Nanobody variants against a Planctomycetia ferredoxin

The target is a ferredoxin from Planctomycetia, with the sequence: MSTATASMQECIQNCQECQTICADMLTSHCLVEGGDHVEQTHVKRMLDCIAACGACIDFMSRNSENHSLYCRACAEICKACAESCEKVGGMEKCVECCRTCEQSCSSMAA

The starting nanobody, numbered sequentially along its chain, is: EVQLVESGGGVVQPGGSLRLSCAASGFDIGDYRMSWVRQAPGKGPEWVSWIGYQESYTFYADSVKGRFTISRDNSKNTLYLQMNSLRPEDTALYYCARDVFAGGRRALDYSSQGTLVTVSS

Here is the predicted structure of the unmutated complex.
Amino acid sequence: MSTATASMQECIQNCQECQTICADMLTSHCLVEGGDHVEQTHVKRMLDCIAACGACIDFMSRNSENHSLYCRACAEICKACAESCEKVGGMEKCVECCRTCEQSCSSMAA
Amino acid sequence: EVQLVESGGGVVQPGGSLRLSCAASGFDIGDYRMSWVRQAPGKGPEWVSWIGYQESYTFYADSVKGRFTISRDNSKNTLYLQMNSLRPEDTALYYCARDVFAGGRRALDYSSQGTLVTVSS
């Protein structure tokens, strides 16, 4: 079905953008701001999100029968990352892409 | 105040090309996802394409893949839609819109008035 294929392609793009934005913001914005932006729990949640999105892209790009299982985990990891970004503040792009990725990964996990 | 003003619509023959422009003011388009939407006569809105925070992240409806290209120029704060190999079924009012995540989903919070594209022989 073209709708199902379009949904997976969109989820892949969401994960790709989220991975890239989080990596860029962590290594440039967060390092410059310091303080809460480089707090250990926040950094670990950002790194977890980056890794989870990469794995999710891999599973979906191959149409793996296991992509739903991993997308469920990825959605939870993106949720935690979005919450961390909201708490820290000044990370609106990360919040948006993590929430978008959480939603699309949740849809793929059905 | 947020404004989106589009231009570039018109009448074109099947197989022709048009380039739509959407000038933004009141915000930086590089900070948002941006979308193109179209509405054919007597039909509901159809999402056409979006472009992410980084220009390389793009997505297209199946009906326009390979024929339409979304892009932007952040220095001019302008969004573009290059439409090639136009068909009569592409006839519609085309809008640009700012695409945000709000209320638990992606939504369009500001849109332009629209520019008419007519594809006919």
């Amino acid at each position: 079905m073209s709708t199902a294929t379009a949904s997976m392609q969109e989820c892949i793009q969401n994960c790709q953008e989220c991975q890239t934005i989080c990596a860029d913001m962590l290594t440039s914005h967060c390092l410059v701001e310091g303080g809460d932006h480089v707090e250990q729990t926040h950094v670990k949640r950002m790194l977890d999100c980056i890794a989870a999105c990469g794995a999710c892209i891999d599973f979906m790009s191959r149409n793996s029968e296991n992509h739903s299982l991993y997308c469920r985990a990825c959605a939870e990891i993106c949720k935690a990352c979005a919450e961390s970004c909201e708490k820290v503040g000044g990370m609106e792009k990360c919040v948006e892409c993590c929430r978008t990725c959480e939603q699309s990964c949740s849809s793929m996990a059905a | 105040e947020v404004q989106l003003v589009e231009s570039g619509g018109g009448v074109v023959q099947p197989g022709g090309s048009l380039r739509l422009s959407c000038a933004a003011s009141g915000f930086d388009i590089g900070d948002y996802r941006m979308s193109w939407v179209r509405q054919a006569p007597g039909k509901g809105p159809e999402w056409v394409s979006w472009i992410g925070y980084q220009e390389s992240y793009t997505f297209y409806a199946d009906s326009v893949k390979g024929r339409f290209t979304i892009s932007r120029d952040n220095s001019k704060n302008t969004l573009y839609l290059q439409m090639n190999s136009l068909r009569p079924e592409d006839t519609a009012l085309y809008y640009c819109a700012r695409d945000v995540f709000a209320g638990g989903r992606r939504a369009l919070d500001y849109s332009s008035q629209g520019t008419l594209v007519t594809v006919s022989s």

Every structure and effect described here comes from computational prediction of the interface, not from measurement.

The first design changes the binder's CDR2 loop with Y57N, which is predicted to diminish binding. In the starting nanobody, the initial template, Y57 lies against target Q16, E17 and T20 and hydrogen bonds to T20. With asparagine the binder cannot be placed reliably, perhaps because a short polar side chain covers too little of this helical surface.

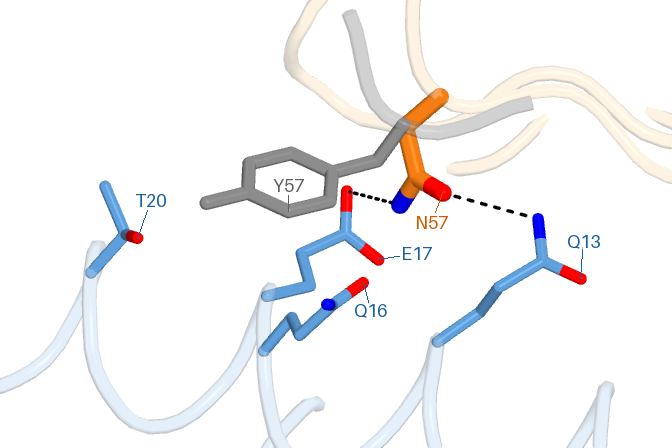
Y57N beside target Q13, Q16, E17 and T20, with the old side chain in gray, the new one in orange and target residues in blue. Only one of the repeated predictions is pictured each time, with dashes for its possible hydrogen bonds; the text goes by what most predictions agree on, which may be fewer bonds.

R33A, in CDR1, is disfavored by the calculation. Binder R33 forms a salt bridge with target E17 and a hydrogen bond to target N14. Alanine can supply neither, and the design has no well-defined binding mode, which suggests that these polar contacts help to anchor the nanobody.

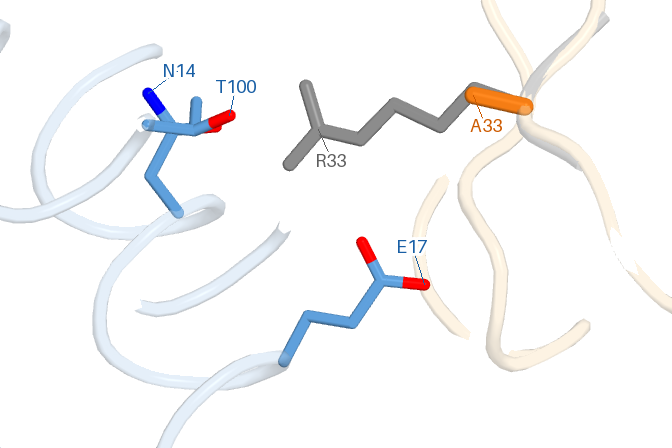
R33A laid onto the template's pose, with target N14, E17 and T100.

At the start of CDR3, D99P is predicted to destabilize the complex. Binder D99 only grazes target E96, so direct contacts do not explain why the pose becomes uncertain. Proline restricts the backbone and lacks an amide hydrogen, and it may distort the loop that follows.

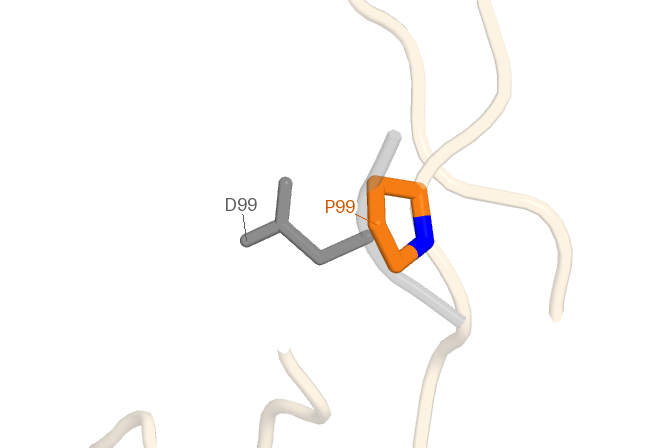
D99P laid onto the template's pose, with no target residue near enough to draw.

The CDR2 change Q54I is predicted to boost binding. Isoleucine keeps the backbone hydrogen bond to target E17 and the packing against target T20 and I21, and it also rests against E17. A branched hydrocarbon probably suits the methyl groups of T20 and I21 better than an amide does. Elsewhere, binder Y53 gains contact with target C97, while binder W50 and Y57 lose their packing against target Q13 and T20, respectively, and binder F101 loses a backbone hydrogen bond to target E96. This design becomes the template.

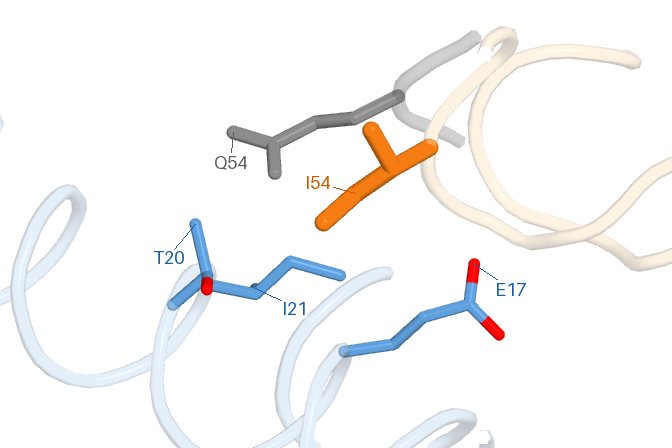
Q54I with target E17, T20 and I21.

The calculation strongly disfavors Y53K. In the template, Y53 spans two helical stretches of the target, touching E17 and I21 on one and E96, C97 and T100 on the other, with hydrogen bonds to both. The lysine design yields no dependable pose. A thin, charged chain seems a poor substitute for a broad ring in this space.

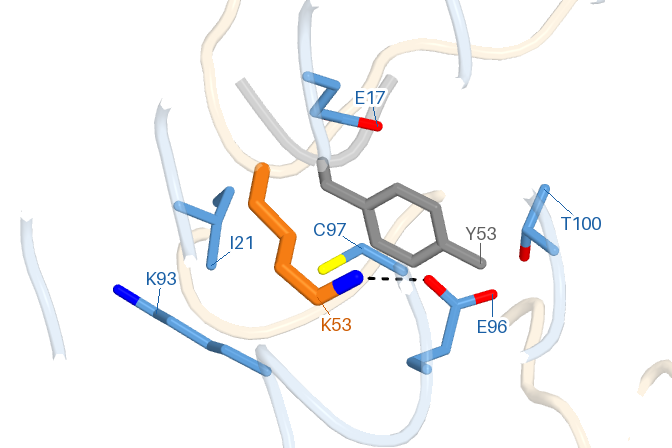
Y53K among target E17, I21, K93, E96, C97 and T100.

F59H, on the strand leaving the CDR2 loop, is predicted to diminish binding. The template's phenylalanine leans on target Q13, whereas histidine holds no consistent contact with the target. The smaller, more polar ring probably offers a less suitable packing surface.

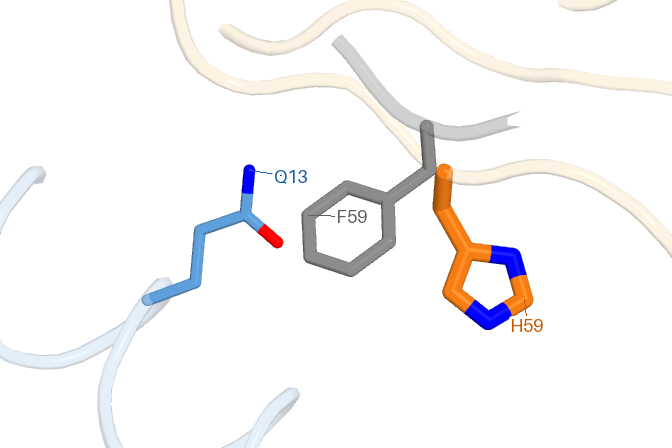
F59H beside target Q13.

In CDR3, G104Q is predicted to destabilize the complex severely. Binder G104 makes only glancing contact with target Q103 and S107, yet with glutamine no reliable arrangement of the two proteins emerges. The contacts alone do not account for this, and the loop may need a backbone shape that glycine adopts most easily.

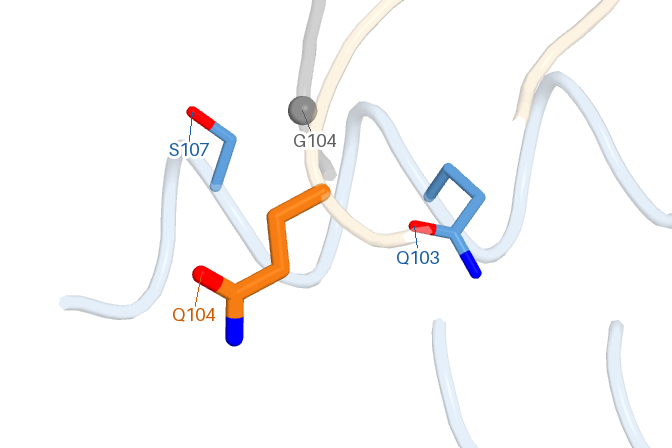
G104Q laid onto the template's pose, with target Q103 and S107.

G52K, in CDR2, is heavily disfavored by the calculation. The glycine sits just within reach of target E17, and the lysine design cannot be positioned with confidence. Although lysine could in principle pair with that glutamate, there may be too little room for a long side chain.

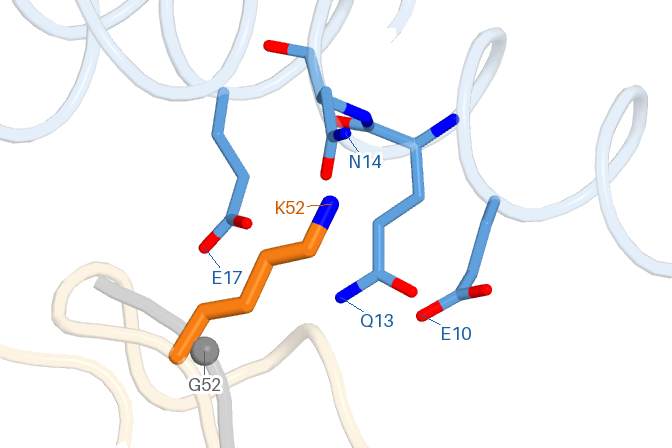
G52K laid onto the template's pose, with target E10, Q13, N14 and E17.

With I54K, binding is predicted to diminish sharply. The template's isoleucine fits against target E17, T20 and I21, while lysine leaves the pose unresolved. Together with the glutamine comparison, this suggests that the patch prefers a nonpolar partner and tolerates a positive charge poorly. The template keeps I54.

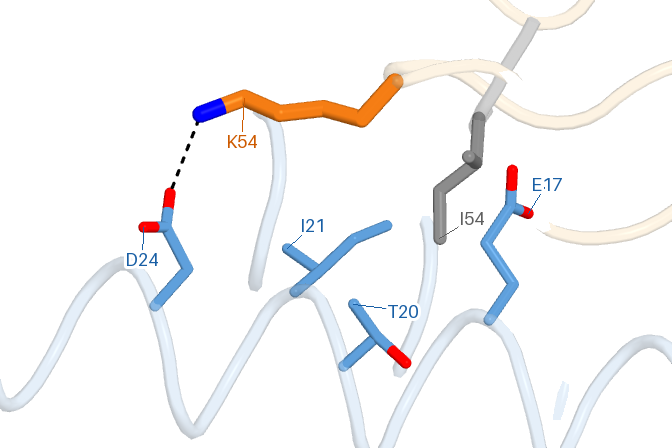
I54K with target E17, T20, I21 and D24.

Y53F removes a single hydroxyl group and is predicted to stabilize the complex. Phenylalanine retains the backbone hydrogen bond to target E17 and sits against target E17, K93, E96 and C97. It gives up tyrosine's hydrogen bonds to target K93, E96 and T100, along with packing against I21 and T100. Binder W50 and Y57 recover their packing against target Q13 and T20, and binder K65 hydrogen bonds to target Q9, although binder D31 no longer packs against target K93. The ring thus appears to matter more than the hydroxyl, whose removal may let neighboring residues settle. The template now carries Q54I and Y53F.

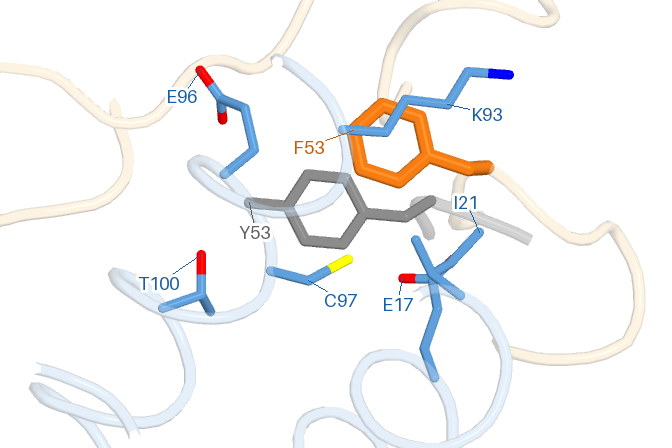
Y53F among target E17, I21, K93, E96, C97 and T100.

At the same position, F53M is disfavored by the calculation. Methionine preserves the backbone hydrogen bond to target E17 and touches target I21, K93 and E96, but it lacks the ring's packing against E17 and C97. Binder Y57 also loses its packing with target T20. Nonpolar character alone seems insufficient, and a flat, rigid ring probably fills the site better.

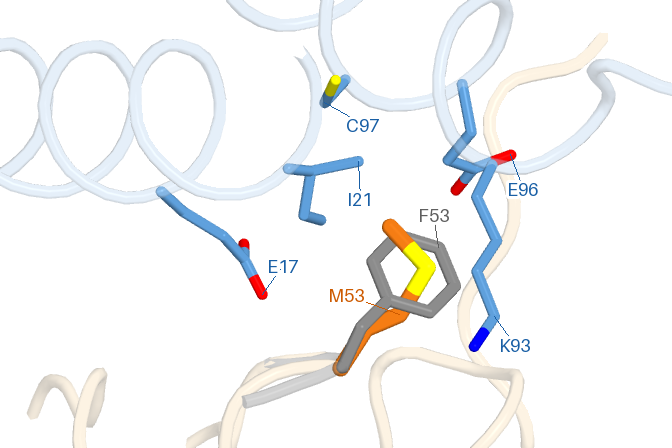
F53M with target E17, I21, K93, E96 and C97.

F101Y adds a hydroxyl group in CDR3 and is predicted to diminish binding. Binder F101 lies across target R99, T100 and Q103 and makes a backbone hydrogen bond to target E96. Tyrosine instead hydrogen bonds to target E10 and contacts T100, Q103 and S104, and the nanobody moves on the target. Despite some new packing elsewhere, binder D31 loses its salt bridge with target K93 and binder W50 its hydrogen bond to target E10. The hydroxyl may draw the binder out of its previous alignment.

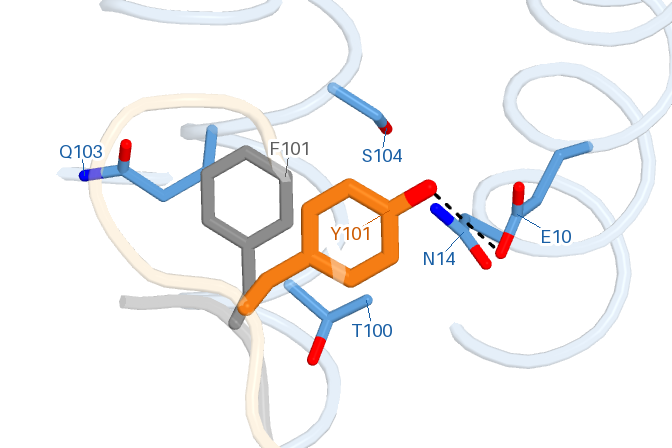
F101Y with target E10, N14, T100, Q103 and S104, the template laid onto the new pose.

G52A is predicted to destabilize the complex markedly. Alanine presses against target E17, which glycine only brushes, and binder F101 gains packing with target E96. However, binder W50, Y57 and F59 lose their packing against target Q13, T20 and Q9, respectively. Even a methyl group seems to wedge this part of the binder away from the helix, consistent with the lysine result at this position.

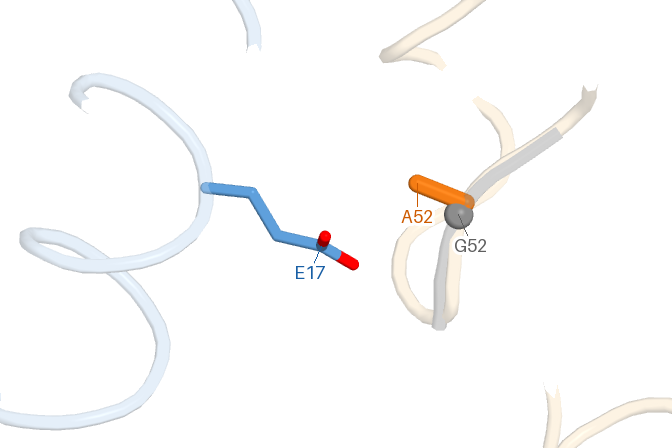
G52A beside target E17.

The calculation strongly disfavors F53R. Arginine keeps much of the ring's packing and adds a salt bridge to target E17 and a hydrogen bond to target T100. The binder shifts, however, so that its D31 loses the salt bridge to target K93 and its W50 loses both packing and a hydrogen bond with target E10. The new polar contacts apparently fail to offset these losses, and like lysine, arginine seems ill suited to the site.

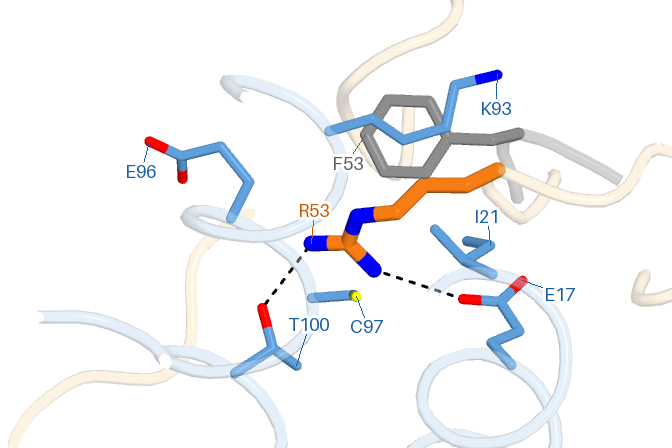
F53R among target E17, I21, K93, E96, C97 and T100.

In CDR1, R33H is predicted to diminish binding greatly. Arginine links the template to target N14 and E17, whereas the histidine design has no trustworthy pose. Histidine is shorter and mostly uncharged at neutral pH, so this result and the alanine result both point to a need for arginine's reach and charge.

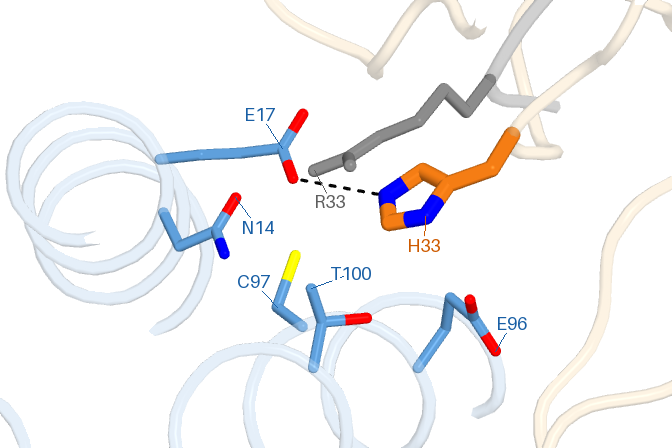
R33H with target N14, E17, E96, C97 and T100.

A large destabilization of the complex is predicted for the CDR3 change R106L. Binder R106 forms a salt bridge with target E96 and both hydrogen bonds to and rests on target T100. Leucine makes no lasting target contact, and binder Y57 loses its hold on target T20. Packing gained by other residues evidently does not replace the charge pairing and hydrogen bond.

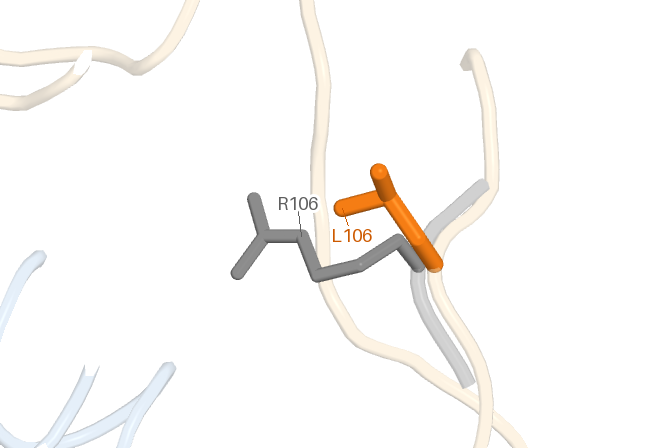
R106L with the template laid onto the new pose and no target residue near enough to draw.

G104L is strongly disfavored by the calculation. Leucine, like glycine, only skims target Q103, so the local contact does not explain the result. Elsewhere some packing is gained, but binder R106 and Y57 lose packing against target T100 and T20, and binder K65 loses its hydrogen bond to target Q9. Since polar and nonpolar replacements both fare badly, glycine's small size or backbone freedom is the likely requirement.

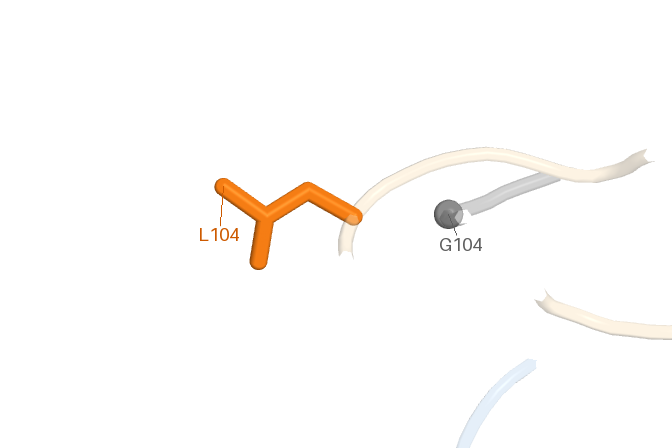
G104L, with no target residue near enough to draw.

Y57I, in CDR2, is predicted to boost binding. Isoleucine keeps the packing against target Q16 and E17 and adds Q13, while giving up tyrosine's packing and hydrogen bond with target T20. Binder D31, F53 and I54 gain packing against target K93, I21 and E17, respectively, and binder T58 loses a backbone hydrogen bond to target Q13. Read alongside Y57N, this suggests that nonpolar bulk matters more here than hydrogen bonding. The change is kept.

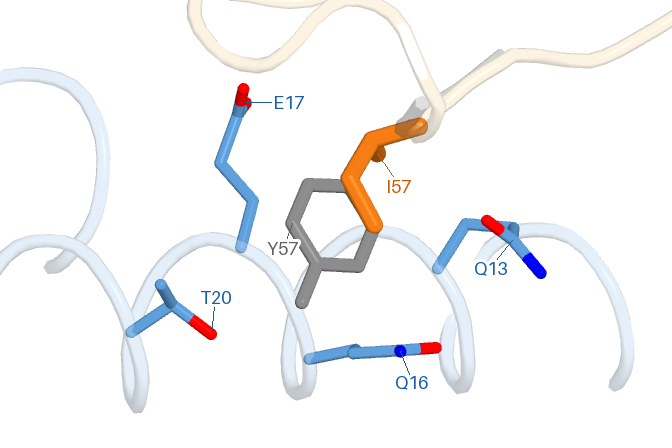
Y57I beside target Q13, Q16, E17 and T20.

The best design overall combines Y53F, Q54I and Y57I. The calculation strongly favors it over the starting nanobody, and its interface is predicted with confidence. Its sequence is: EVQLVESGGGVVQPGGSLRLSCAASGFDIGDYRMSWVRQAPGKGPEWVSWIGFIESITFYADSVKGRFTISRDNSKNTLYLQMNSLRPEDTALYYCARDVFAGGRRALDYSSQGTLVTVSS

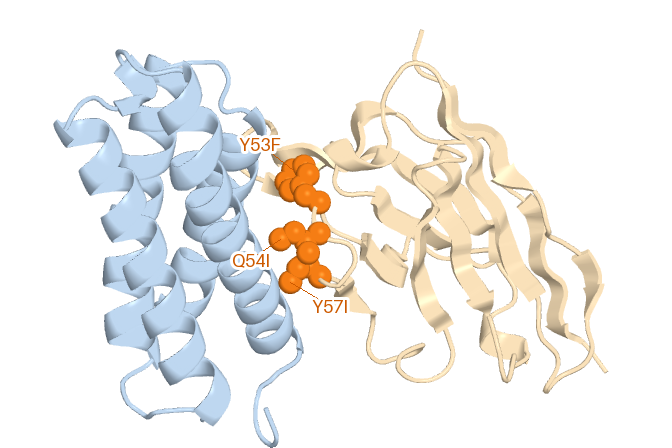
The whole final complex, with the target in pale blue, the binder in pale orange and the side chains that differ from the start as orange spheres.

Against this helical site, the predictions favor a binder with a nonpolar CDR2 surface supported by charged contacts from the other loops. Binder position 53 does best with phenylalanine, which bridges target E17 and I21 on one side and K93, E96 and C97 on the other. Isoleucine is preferred at binder position 54, against target E17, T20 and I21, and at position 57, against target Q13, Q16 and E17. Phenylalanine is favored over the more polar rings tried at binder positions 59, beside target Q9 and E10, and 101, across target R99, T100 and Q103. Binder R33 and R106 supply long, positive side chains for target E17 and E96. Binder D31, W50 and K65 also contact the target in the final model, but they are not varied, so their importance is untested.

The predictions argue against a positive charge at binder positions 53 and 54, a short polar residue at 57, proline at 99, and shorter, uncharged replacements for either arginine. They also favor keeping glycine at binder positions 52 and 104, where contact with the target is minimal but every side chain tried is predicted to diminish binding sharply.